# Designing a nanobody against a Streptomyces phosphopantetheine-binding protein

The target, a phosphopantetheine-binding protein from Streptomyces: MTPVAAHLAQARDLLRGCLRPPSMSDLISDTDLLAYAGVDSLATIQLIARCEAVLDRPLTPHEAGGLDSITAVAELLATSPAAGTGTSTEGTSERGRA

The starting nanobody, numbered sequentially along its chain: QVQLVESGGGLVQAGGSLRLSCAASGRTDSIVVSGWFRQAPGKEREFVAVVIKSGGNRDYAHSVKGRFTISRDNAKNTVYLQMNSLKPEDTAVYYCAVLRQIAPGAYYMYWGQGTQVTVSS

Every structure and binding effect here is inferred by computation, not observed in an experiment.

## Across the binder's three loops

Round 1. Is the G35P variant going to bind the target worse? Prediction: yes, much worse. The binder's Gly35, in CDR1, has no steady target contact, yet with proline there the model cannot place the nanobody reliably. Proline restricts the backbone and removes an amide hydrogen, so it may disturb the fold beneath the binding surface.

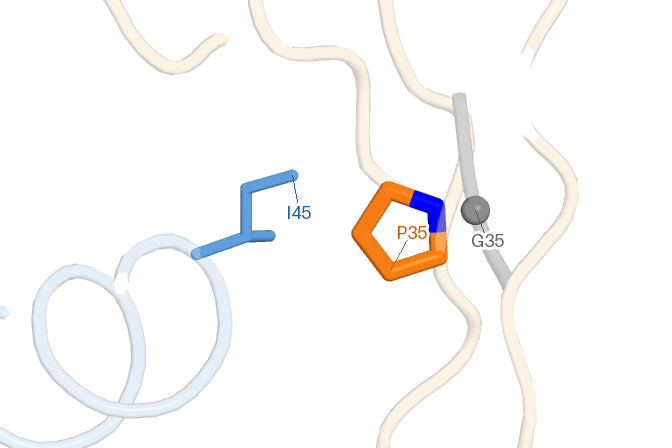
G35P near the target's Ile45, with the old side chain gray, the new one orange and target residues blue. Here and below, any dashes link polar atoms that lie close in one sampled model; the text counts only contacts that most of the models share.

Round 2. Does G105Y leave the binder's affinity intact? Prediction: yes, it is about the same. Glycine at this CDR3 position only grazes the target's Pro61, His62, Gly65 and Gly66, and tyrosine does no more. The starting design remains the parent sequence.

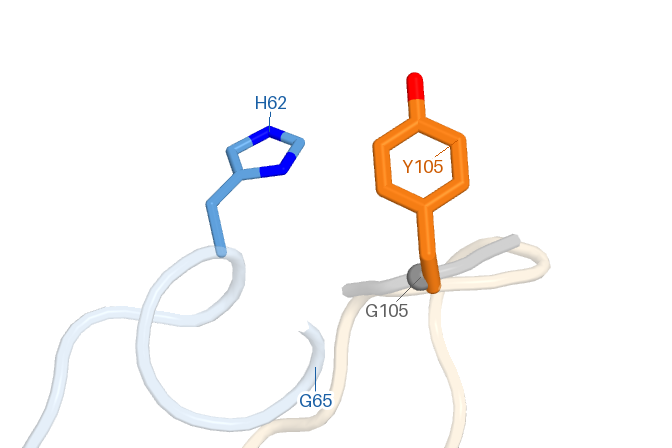
G105Y with the target's His62 and Gly65.

Round 3. In which direction does D59Y shift affinity? Prediction: sharply downward. The binder's Asp59, in CDR2, hydrogen-bonds to the target's Gln46, whereas the tyrosine variant has no dependable binding pose. A bulky, neutral ring is probably a poor substitute for a compact carboxylate here.

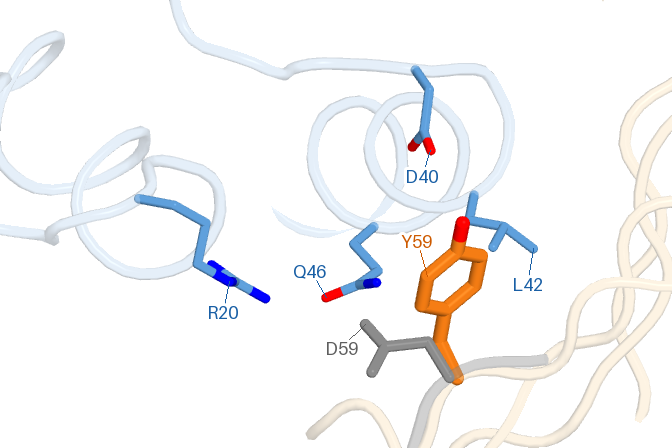
D59Y laid onto the parent's pose, with the target's Arg20, Asp40, Leu42 and Gln46.

## Along CDR2

Round 4. Is the interaction likely to be reinforced by N57K? Prediction: yes, likely reinforced. The binder's Asn57 only brushes the target's Leu42. Lysine rests against that leucine and forms a salt bridge with the target's Asp40. Its long hydrocarbon stem and positive tip seem well suited to a hydrophobic residue beside an acidic one. This variant becomes the parent sequence.

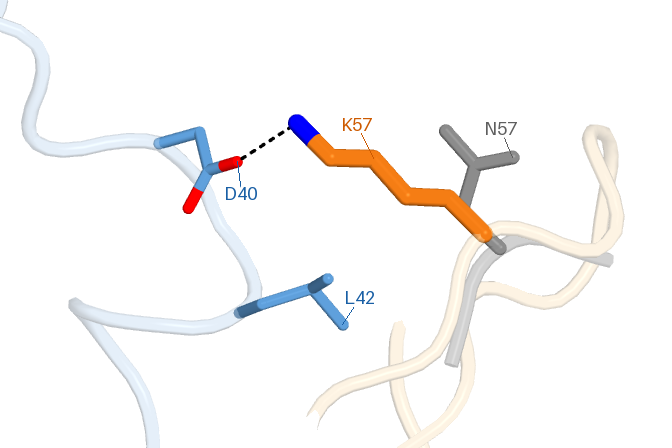
N57K with the target's Asp40 and Leu42.

Round 5. Will G55S make the nanobody bind worse? Prediction: yes, worse. Neither glycine nor serine at this CDR2 position holds a steady target contact, and the binder's Asp59 even gains a contact with the target's Arg20. The contacts do not explain the decline, though the loop may need glycine's backbone freedom.

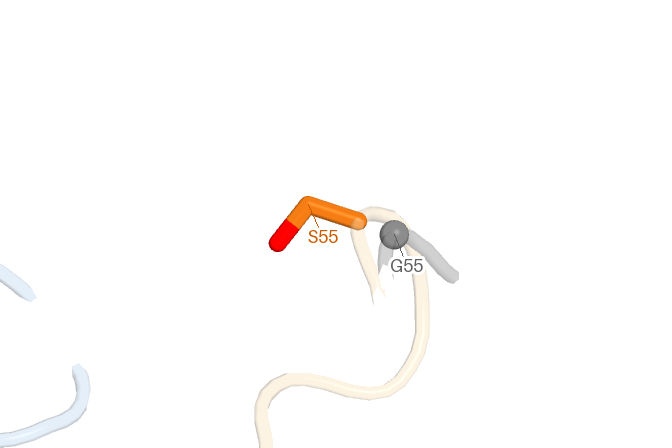
G55S, with no target residue close enough to be drawn.

Round 6. Does affinity survive K57L+D59N+Y107H intact? Prediction: no, it drops steeply. Leu57 loses the salt bridge to the target's Asp40 and barely reaches Leu42. In the parent sequence, Asp59 pairs with the target's Arg20 as well as Gln46, but Asn59 merely leans on Arg20.

In CDR3, His107 keeps tyrosine's backbone hydrogen bond to the target's Pro61 and its packing on Ala64 and Gly65. The binder's Phe37 loses contact with the target's Ile45. The missing salt bridges are plausible causes, but no single replacement can be blamed.

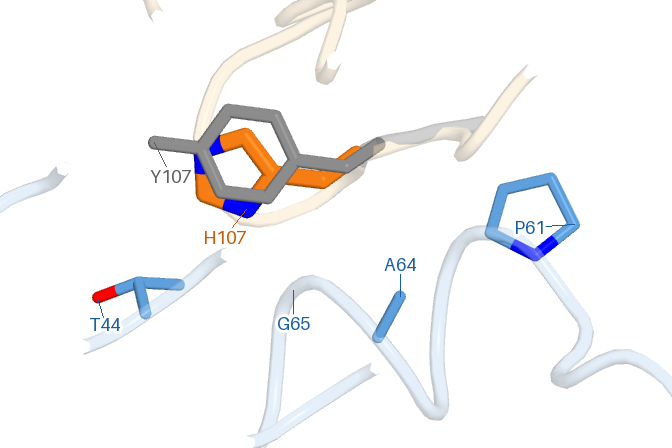
Y107H with the target's Thr44, Pro61, Ala64 and Gly65.

Round 7. Which way does V51W move affinity? Prediction: far downward. The binder's Val51 hardly meets the target's Leu42, and with tryptophan no convincing complex emerges. This position usually faces into a nanobody's core, where a large ring could displace neighbors that do grip the target.

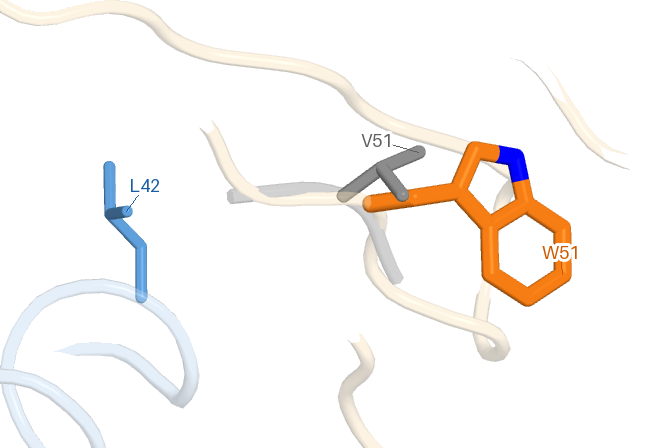
V51W with the target's Leu42.

Round 8. Is I52T likely to strengthen the interaction? Prediction: no, it is likely left as is. The binder's Ile52 lies against the target's Leu42, and the smaller, more polar threonine keeps that contact. The binder's Phe37 loses touch with the target's Ile45 at no evident cost. The parent sequence keeps isoleucine.

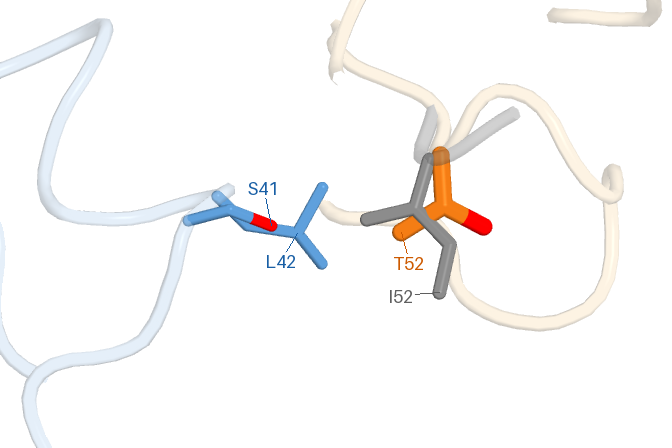
I52T with the target's Ser41 and Leu42, the old binder laid onto the new pose.

## CDR3, CDR2 and the target's helices

Round 9. Is the G105L variant going to bind worse? Prediction: no, about equally. Like glycine, leucine only skims the target's Pro61, His62, Gly65 and Gly66, so the added hydrophobic bulk seems to find little to cover. The contact between the binder's Phe37 and the target's Ile45 again lapses, and the parent sequence stands.

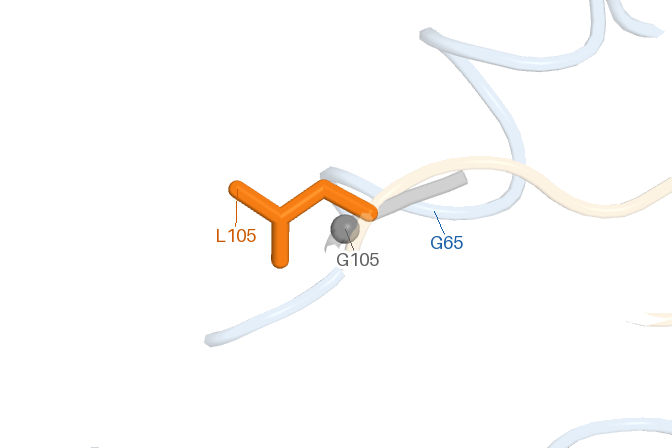
G105L with the target's Gly65.

Round 10. Does M109F leave affinity intact? Prediction: no, it falls a long way. The binder's Met109, in CDR3, nestles against the target's Ile45, Ile48 and Ala49, while the phenylalanine variant cannot be positioned with confidence. Both side chains are hydrophobic, so shape is the likely problem: a broad, rigid ring may not fit this helix surface.

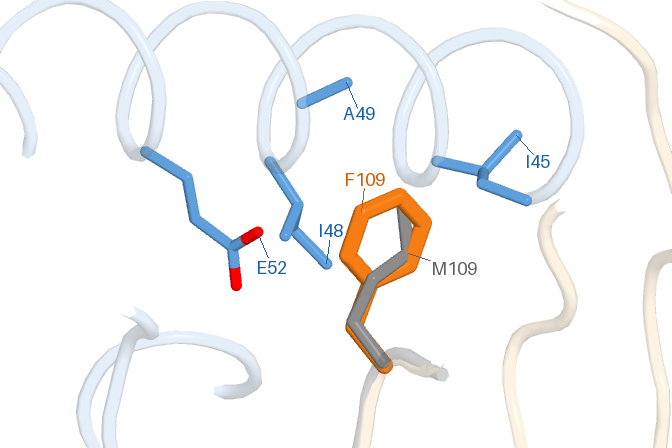
M109F laid onto the parent's pose, with the target's Ile45, Ile48, Ala49 and Glu52.

Round 11. In which direction does I52V shift affinity? Prediction: downward. Valine still touches the target's Leu42. The binder's Tyr60 gains a backbone hydrogen bond to the target's Arg20, while its Phe37 loses the target's Ile45. Similarly sized threonine lost that contact too and was tolerated, so neither size nor contacts explain the drop.

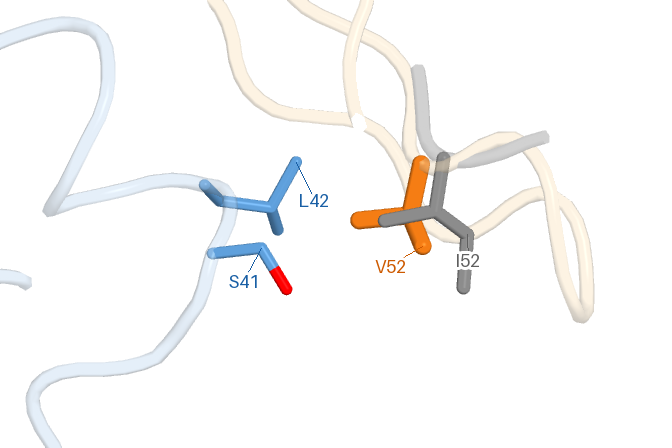
I52V with the target's Ser41 and Leu42.

Round 12. Is L99I likely to reinforce the interaction? Prediction: no, it is likely to undermine it severely. The binder's Leu99, in CDR3, sits against the target's Ile45 and Ile48, and isoleucine leaves the pose uncertain. The two are isomers, but isoleucine branches closer to the backbone, which may spoil a snug fit.

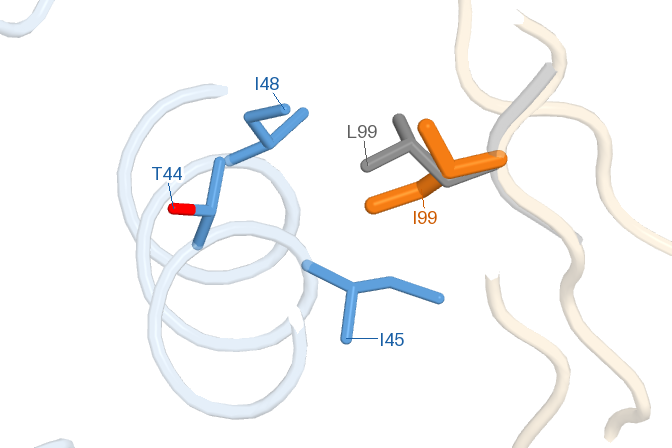
L99I laid onto the parent's pose, with the target's Thr44, Ile45 and Ile48.

Round 13. Will the G105S variant bind worse? Prediction: no, better. Serine makes the same glancing contacts as glycine with the target's Pro61, His62, Gly65 and Gly66, so these do not account for the gain. A polar side chain may suit this edge of the interface. Ser105 joins Lys57 in the parent sequence.

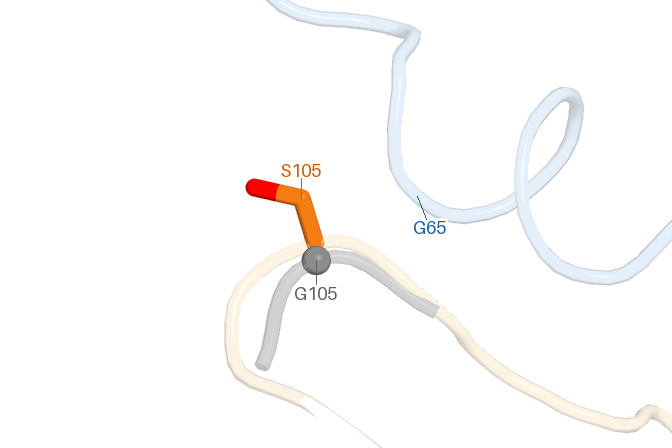
G105S with the target's Gly65.

Round 14. Does S105H preserve the binder's affinity? Prediction: yes, it is essentially intact. Histidine grazes the same target residues as serine. It is larger but also polar, which suggests that polarity matters more than size here. The parent sequence retains serine.

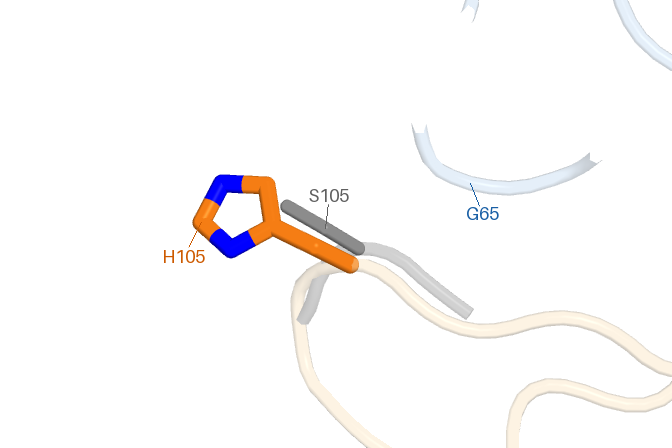
S105H with the target's Gly65.

Round 15. Which way does S105H+Y107L+M109L move affinity? Prediction: upward. His105 stays at the fringe. Leu107 gives up tyrosine's contact with the target's Thr44 but keeps the backbone hydrogen bond to Pro61 and the packing on Ala64 and Gly65. Leu109 covers the target's Ile45, Ile48 and Ala49, as methionine did. The binder's Ile102 loses the target's Pro61.

Since S105H alone changed little, the gain probably involves one or both leucines, perhaps through a neater fit, though no new contact explains it. All three replacements enter the parent sequence.

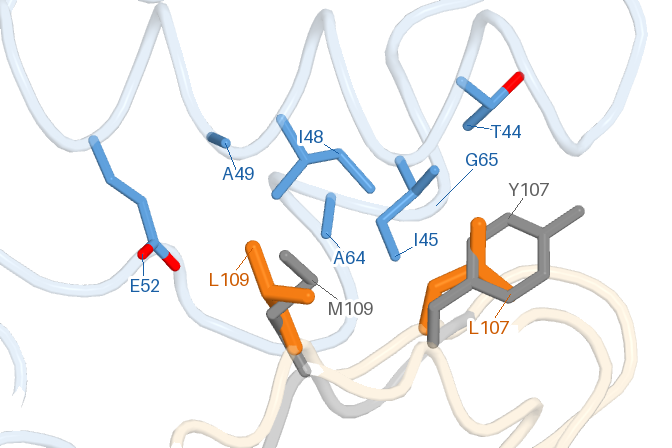
Y107L+M109L with the target's Thr44, Ile45, Ile48, Ala49, Glu52, Ala64 and Gly65.

## Charged and aromatic positions in CDR2 and CDR3

Round 16. Is the interaction likely to be reinforced by R58K+D59G+Y108L? Prediction: no, likely much weakened. Lys58, like arginine, only brushes the target's Leu42. Gly59 forfeits both the salt bridge to the target's Arg20 and the hydrogen bond to Gln46. Leu108 barely reaches the target's Pro61, where tyrosine packed.

Elsewhere, the binder's Ile102 and Leu107 gain the target's Pro61 and Ile48 respectively, while its Val33 and Val50 lose Leu42 and Ile45. Removing Asp59 is a likely contributor, given rounds 3 and 6, but the effects cannot be separated.

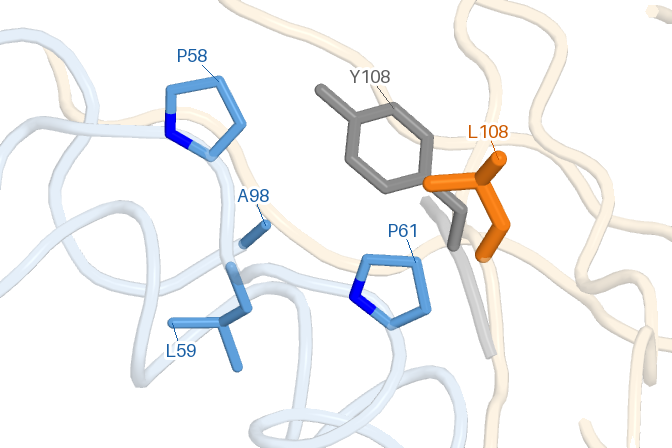
Y108L with the target's Pro58, Leu59, Pro61 and Ala98.

Round 17. Is the R58T variant going to bind worse? Prediction: no, about equally. Both arginine and threonine scarcely touch the target's Leu42, and the binder's Val33 slips off that residue without a clear penalty. The charge at position 58 appears dispensable, but the parent sequence is unchanged.

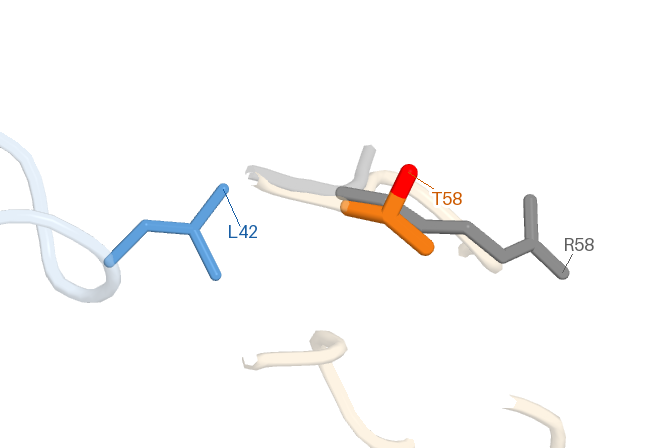
R58T with the target's Leu42.

Round 18. Does L99I+L109R+Y110D leave affinity intact? Prediction: no, it drops heavily. In the parent sequence, Leu99 and Leu109 cover the target's Ile45 and Ile48, with Leu109 also reaching Ala49, while Tyr110 has no steady contact. The variant yields no trustworthy pose. L99I was already very damaging alone, and arginine would put a charge against a hydrophobic patch. The effect of Y110D is unknown.

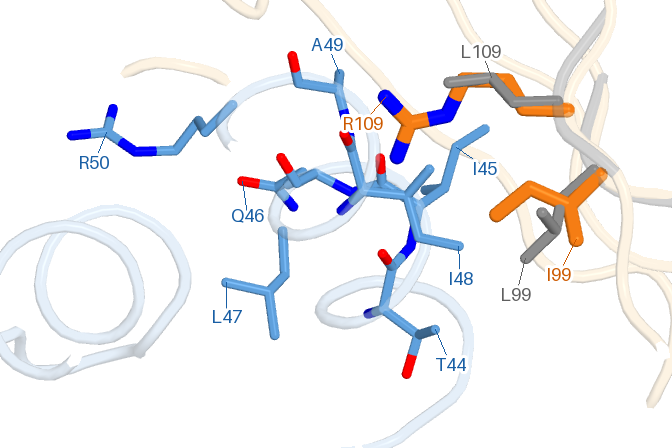
L109R+L99I laid onto the parent's pose, with the target's Thr44, Ile45, Gln46, Leu47, Ile48, Ala49 and Arg50.

## What this target wants from a binder

The best design comes from round 15 and differs from the start by N57K+G105H+Y107L+M109L. It has a confidently modelled interface and is predicted to bind far better than the starting nanobody.

Its sequence: QVQLVESGGGLVQAGGSLRLSCAASGRTDSIVVSGWFRQAPGKEREFVAVVIKSGGKRDYAHSVKGRFTISRDNAKNTVYLQMNSLKPEDTAVYYCAVLRQIAPHALYLYWGQGTQVTVSS

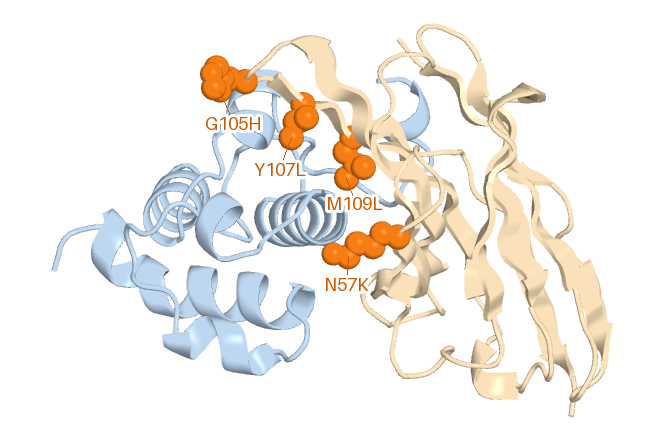
The whole final complex, with the target pale blue, the binder pale orange and side chains that differ from the start shown as orange spheres.

The predictions favor close-fitting hydrophobic cover for the target's Leu42, Ile45, Ile48 and Ala49. The binder supplies it through Val33, Val50, Ile52, Leu99 and Leu109, helped by Phe37 and Trp111 in the framework. Position 99 prefers leucine to isoleucine, and position 109 accepts leucine or methionine.

Around that patch, they favor matched polar partners: the binder's Lys57 for the target's Asp40, its Asp59 for Arg20 and Gln46, and its Trp111 for a hydrogen bond to Glu52. Near the target's Pro61, the binder's Ala106 and Tyr108 provide packing, while Leu107 makes a backbone hydrogen bond and covers Ala64 and Gly65. Position 105 is permissive, with serine or histidine doing best.

The predictions argue against losing Asp59, adding large rings at binder positions 51 or 109, and introducing proline at 35, serine at 55 or valine at 52. Even conservative replacements deserve caution, because this target appears to care about side-chain shape as much as hydrophobicity.